Student: The target is shikimate kinase from Bacteroidota.

Its sequence: MGLTFYIGFMGCGKSTLGRLHAAEQGKRFVDLDAVFLQETGKTPAIYLTHKGEPAFRKEEQKVLHKTVAQWMADGRPAQIIACGGGTPCFFDNLQFMKEHGHVVFIDTPLATILDRLMRQPERWPLAQKQAPQILYKERRKWYEQAHERLVP

The starting minibinder: ISWEAKSAARDVAHEEFKKDPKPGSIKTVEFESGGKKYRAVARLRLFKSFPNALSIRLLSIEQIG

Modelled complex:
């Protein structure tokens, strides 16, 4: 019983670690980016590029709410949700997560993240529009509000 | 309690847990942040899939000076 959210910057490994930890703990695993694709027909990256960030963030919030609603409808099973890098940083999404479960910040070293971003630039279009170091500093205040910090 | 103080608490707890990383262990740390003194209680989790990764949950934090 219980819901856990994995948050952290783009490229931090939320989905990889979330999937492995869910398997280790006998929990369900849900990737919010996969739910987004299922709901809209587009990946977050494609949606963001084609529709712009305001539209993307509204849709992301809807997907977050729907994912939690489905979890409730399923009887509130033990589950990890891996979130997008910006998900907790908009609207009341972080507070919403804290009201429904336990929030874990995946604190992968920034140098490691930057190396990952350089290897797959098309995967993270916001890194093309804004220096990732600046965006990371802006977002860290949201991640630090998590209940728990995991340093890989 | 500010996010900066919570971040400092986790940093100090991380260094203490590295010395003897026992799963489920609890440590109390005292530290300064922003000219104020704090006491925090933290719990460690470890995962078999990533045994070098330390996961630290703050159980409490209070200003003491």

Tutor: Every structure and binding outcome here is a prediction, and none comes from measurement.

Student: What does S7->A/R10->W do in the binder's first helix?

Tutor: The predicted effect is positive, and this becomes the working design. A7 gives up serine's hydrogen bonds to target E144 and R149. R10 sits near the similarly charged target R149, whereas W10 lies across E144 and A146 through R149. Trading repulsion for broad packing plausibly helps, though neither edit is tested alone.

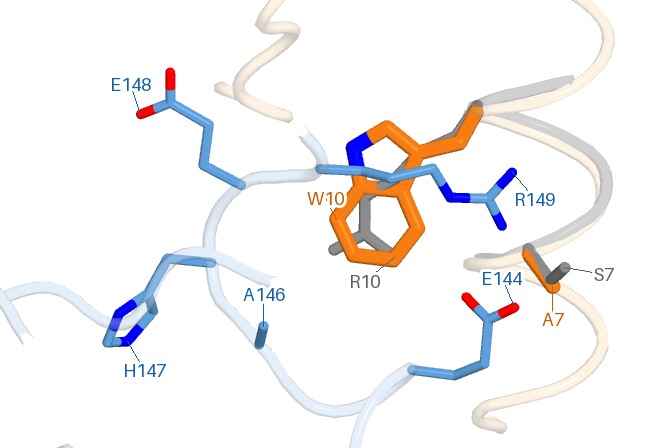
S7->A/R10->W beside target E144 and A146 through R149, with old side chains gray, new ones orange and target residues blue. Here and below, any dashes link polar atoms that lie close in one sampled model; the text follows the consensus of the predictions, so the two can differ.

Student: What about K48->P/N52->S in the binder's loop?

Tutor: The predicted effect is strongly negative. Proline has no backbone NH, and K48's backbone hydrogen bond to target E24 gives way to simple packing, which may unsettle the loop. Position 52 only grazes target V151 either way.

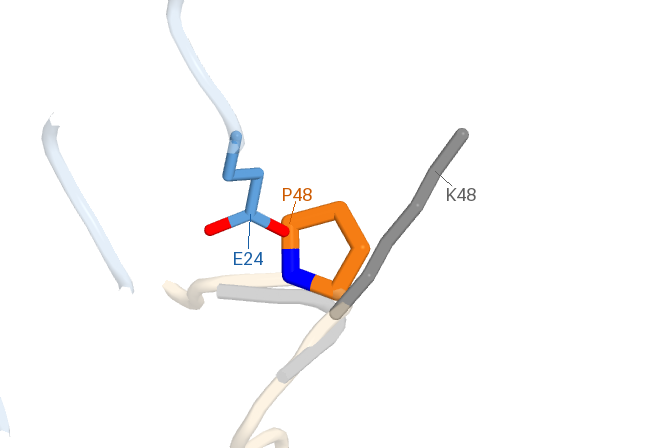
K48->P beside target E24.

Student: And F47->Y/K48->Q, in the same loop?

Tutor: This candidate has a negative predicted effect. Y47 still rests against target H21, E24 and L150, and Q48 keeps the backbone bond to E24, so the contacts don't explain it.

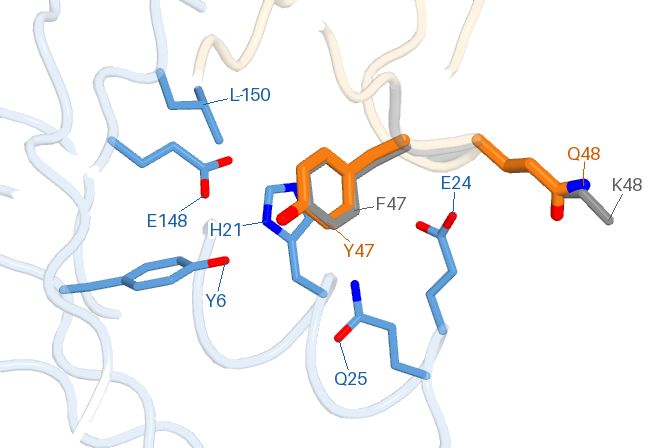
F47->Y/K48->Q near target H21, E24 and L150.

Student: How does F50->L/I56->Y fare?

Tutor: Its predicted effect is strongly negative. In the loop, L50 keeps target L17 but loses L20. On the third strand, Y56 adds packing against target R149 and V151, while binder W3 and W10 lose some of theirs. The larger ring may displace the helix.

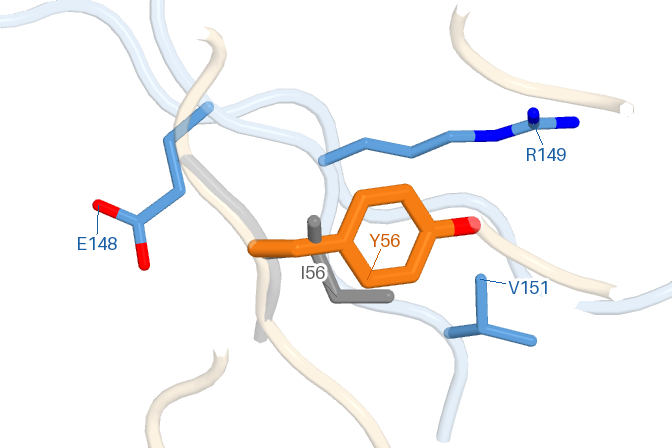
I56->Y beside target E148, R149 and V151.

Student: What happens with A53->I/L54->A, where the loop enters that strand?

Tutor: There is a large negative predicted effect. In the working design, A53 touches target P152 and L54 pairs its backbone with target V151. The candidate cannot be placed reliably, so its contacts are unknown.

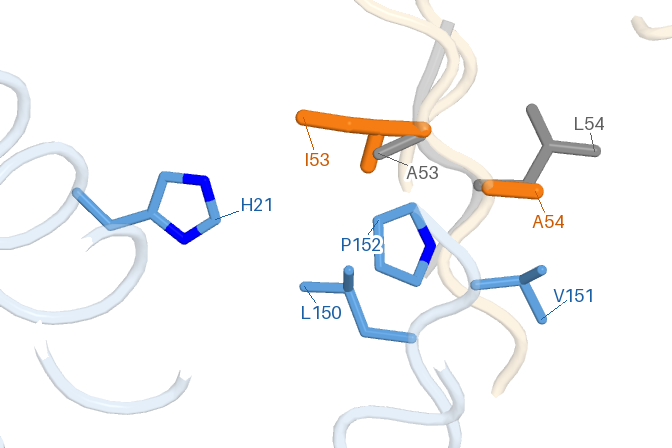
A53->I/L54->A near target L150, V151 and P152.

Student: And H14->F/S49->N?

Tutor: The predicted effect is strongly negative. On the helix, F14 keeps target V151 and adds R149, but binder A7 and W10 lose their packing against target E144. In the loop, N49 forfeits serine's hydrogen bonds to target E24, possibly removing an anchor.

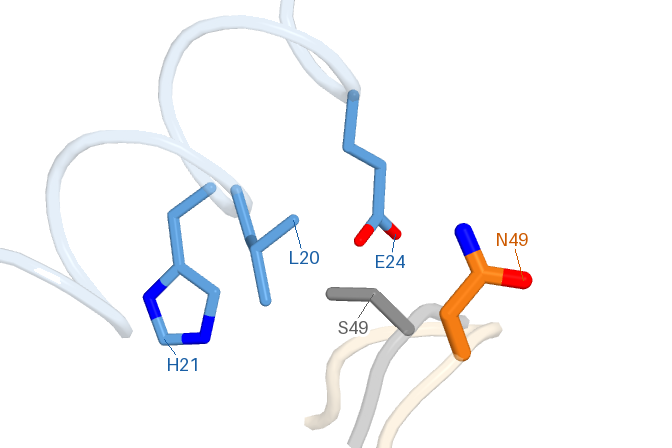
S49->N near target L20, H21 and E24.

Student: What comes of A53->Y/I56->Y?

Tutor: A strongly negative predicted effect, with no dependable binding arrangement. Tyrosines may crowd the places where A53 meets target P152 and I56 pairs with target R149. Both candidates that enlarge A53 fare poorly, though each carries another edit.

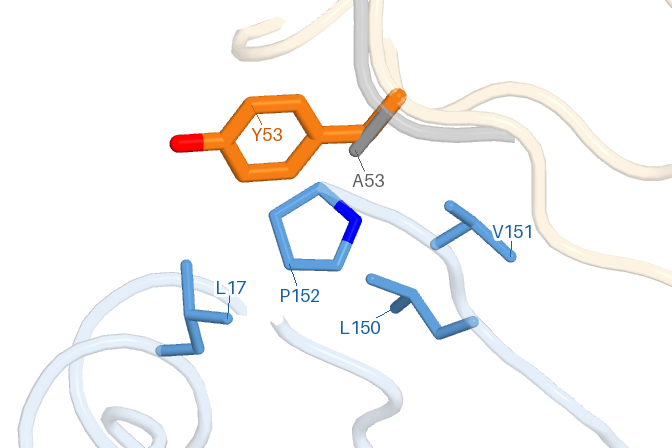
A53->Y near target L17, L150, V151 and P152.

Student: How about W10->Y/K48->H?

Tutor: Here the predicted effect is strongly negative. The edits alter both the ring covering target E144 through R149 and a loop residue bonded to target E24. Without a trustworthy complex, the cause stays open.

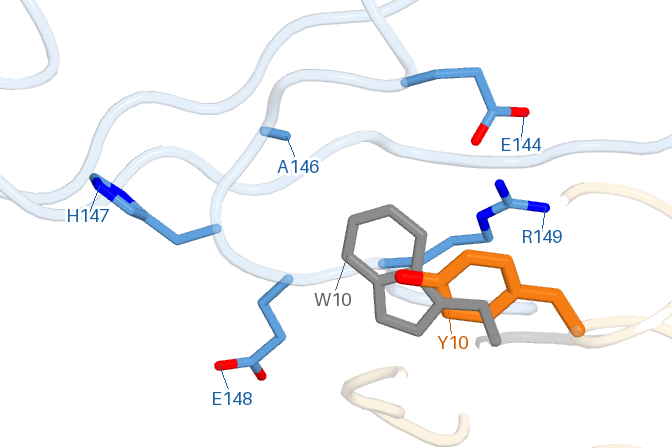
W10->Y beside target E144 and A146 through R149.

Student: What does L54->I/R57->Y do on the third strand?

Tutor: It has a negative predicted effect. I54 preserves the backbone pairing with target V151, and Y57 adds target H147 to arginine's contacts with H102 and E148. Losing a positive charge beside acidic E148 might outweigh the extra packing.

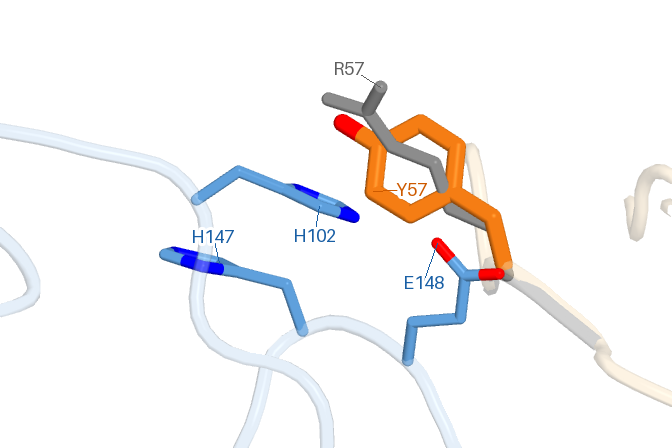
R57->Y beside target H102, H147 and E148.

Student: And K6->A/W10->Y on the helix?

Tutor: The predicted effect is large and negative. A6 removes a like charge near target K98, but also a hydrogen bond to the backbone of target A146. Y10 bonds to the target backbone at A146 and H147, yet packs only against R149. Both tyrosine candidates suggest that tryptophan's broad face matters here, without isolating it.

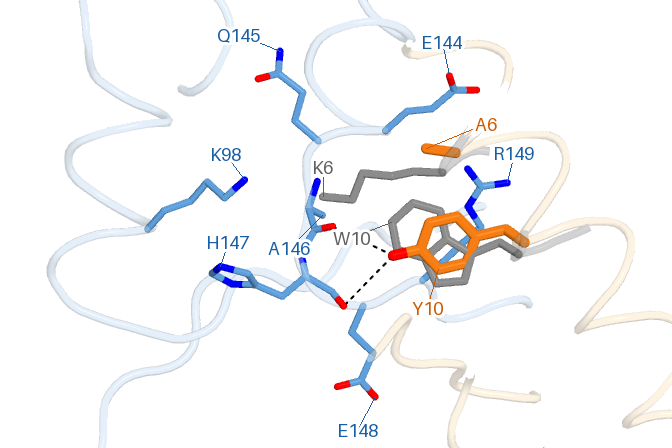
K6->A/W10->Y near target K98, A146, H147 and R149.

Student: What about R45->E/F50->H?

Tutor: Strongly negative is the predicted effect. On the second strand, R45's salt bridge with target E148 becomes a meeting of like charges, a likely cost even though E45 bonds to target Q25 and binder R57 now bridges to E148. H50 keeps target L17 and L20 and adds a hydrogen bond to H21.

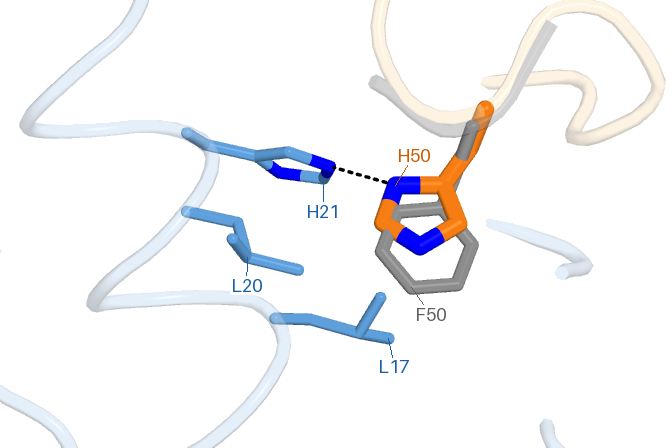
F50->H beside target L17, L20 and H21.

Student: How does R45->H/I56->K turn out?

Tutor: Its predicted effect is strongly negative, and its placement is uncertain. Mostly neutral histidine would probably weaken the attraction to target E148, while K56 would put a positive charge near target R149.

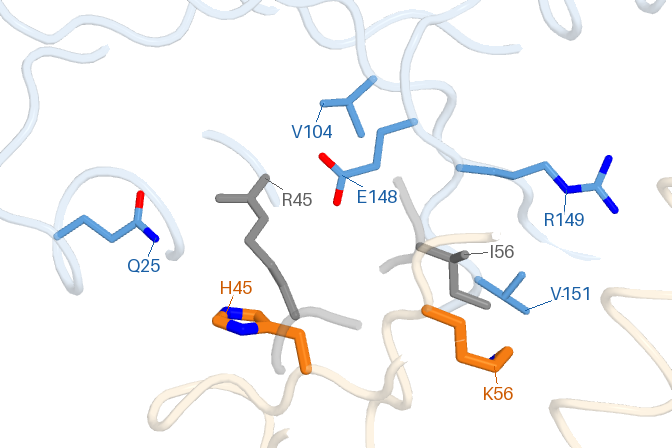
R45->H/I56->K near target Q25, E148, R149 and V151.

Student: And R43->K/F50->S?

Tutor: The predicted effect is strongly positive, making this the working design. S50 gives up phenylalanine's packing against target L17 and L20 and hydrogen-bonds to H21. Binder A7 gains a backbone bond to target R149, and binder A53 reaches target L150. Position 43, on the second strand, has no lasting target contact before or after.

Student: Doesn't H50 also bond to target H21?

Tutor: Yes, so that bond guarantees nothing, although H50 comes with a charge reversal at binder position 45. A small polar residue may let the loop settle better, but a contribution from K43 cannot be excluded.

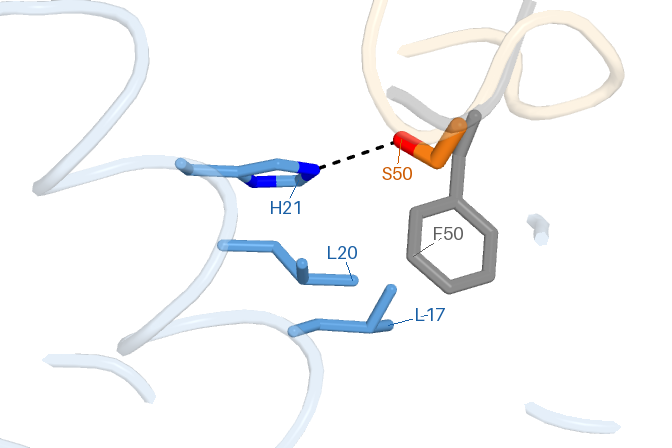
F50->S beside target L17, L20 and H21.

Student: What follows from S50->P/S55->L?

Tutor: A large negative predicted effect, leaving no reliable complex. Both edits remove a hydroxyl from a hydrogen-bonding residue: S50 bonds to target H21, and S55, on the third strand, to target E148. Either loss could matter, as could proline's rigidity.

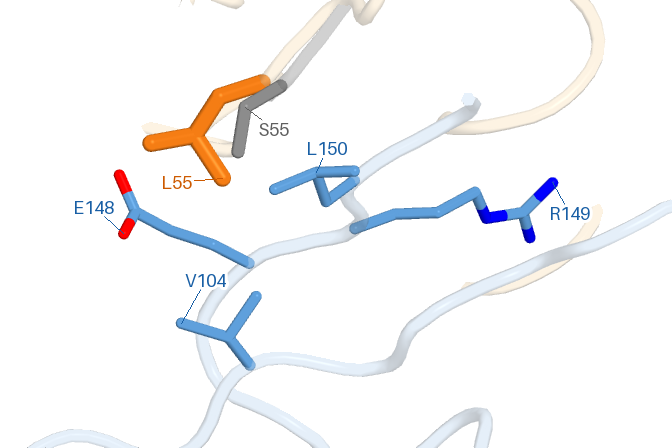
S55->L near target V104, E148 and L150.

Student: What about A7->W/L58->H?

Tutor: The predicted effect is negative. W7 reaches beyond target E144 and R149 to F105 and R140, but binder W3 loses target K141 and binder W10 loses E144. H58 also drops leucine's backbone pairing with target H147. The added surface seems not to repay these losses.

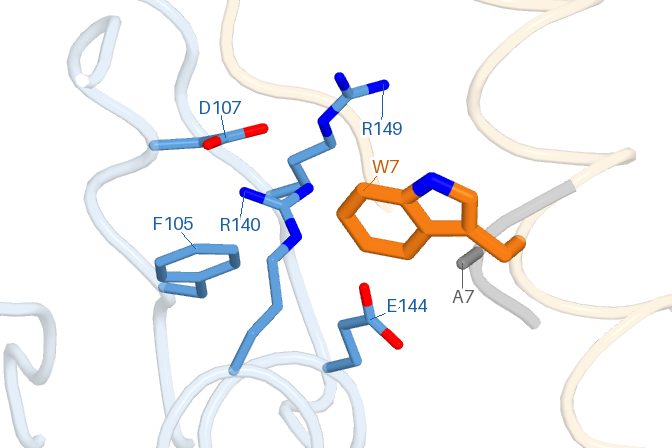
A7->W near target F105, R140, E144 and R149.

Student: And K48->M/S55->E?

Tutor: This pair's predicted effect is strongly negative, with no settled position on the target. Where S55 bonds to target E148, glutamate would probably repel it. Whether M48 could keep the backbone bond to target E24 is unclear.

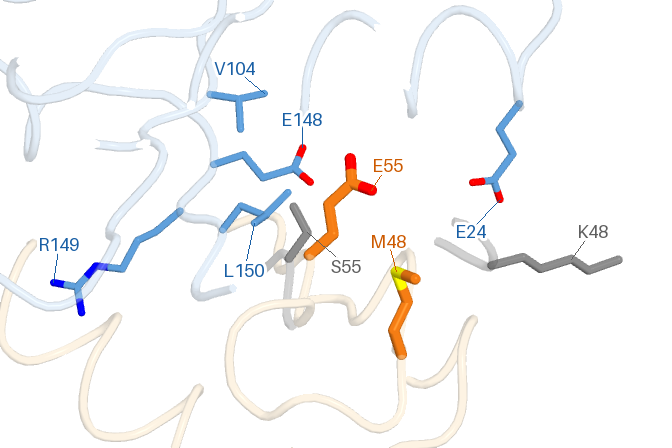
K48->M/S55->E, overlaid on the working design's pose, near target E24, E148 and L150.

Student: How does D11->N/L58->N fare?

Tutor: It has a negative predicted effect. On the helix, neutral N11 loses aspartate's salt bridge with target R149, while N58 loses the backbone pairing with target H147. Binder A7 also loses its contacts, so both helix and strand may be loosened.

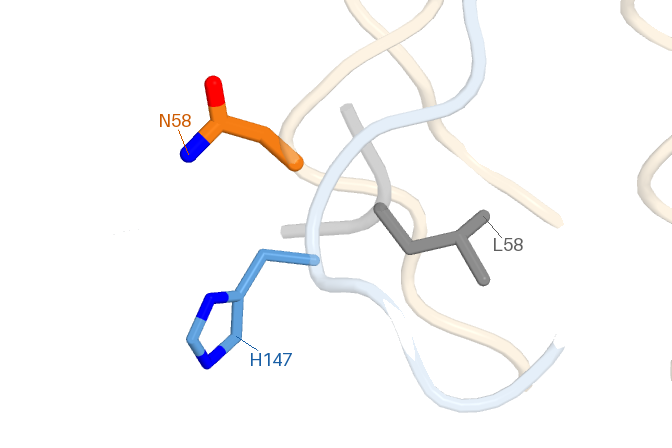
L58->N beside target H147.

Student: Which design is best overall?

Tutor: The working design carrying S7->A/R10->W/R43->K/F50->S. Relative to the start, the predicted effect is strongly positive, and the interface is modelled with confidence.

Its sequence: ISWEAKAAAWDVAHEEFKKDPKPGSIKTVEFESGGKKYRAVAKLRLFKSSPNALSIRLLSIEQIG

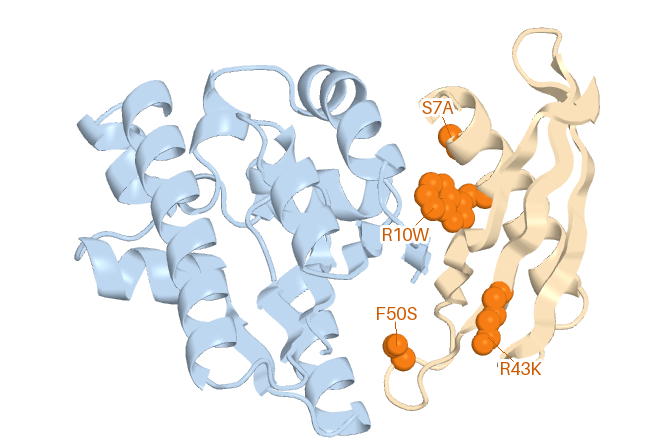
The final complex, with the target pale blue, the binder pale orange and side chains that differ from the start as orange spheres.

Student: What does this target want from a binder?

Tutor: The predictions favor a strand whose L54, I56 and L58 pair their backbones with target V151, R149 and H147. Around target E148, they favor positive or small polar partners: binder R45, R57 and S55. On the helix, they favor small A7, broad aromatic W10 and acidic D11 facing target R149. In the loop, F47 and small A53 supply packing, K48 and S49 bond to target E24, and small polar S50 meets target H21.

They disfavor acidic residues near target E148, prolines at binder positions 48 and 50, and extra bulk at 7, 53, 55 and 56. Because the edits come in pairs, each preference is an inference, but added contacts repeatedly fail to help when existing packing, backbone pairing or charge matching is lost.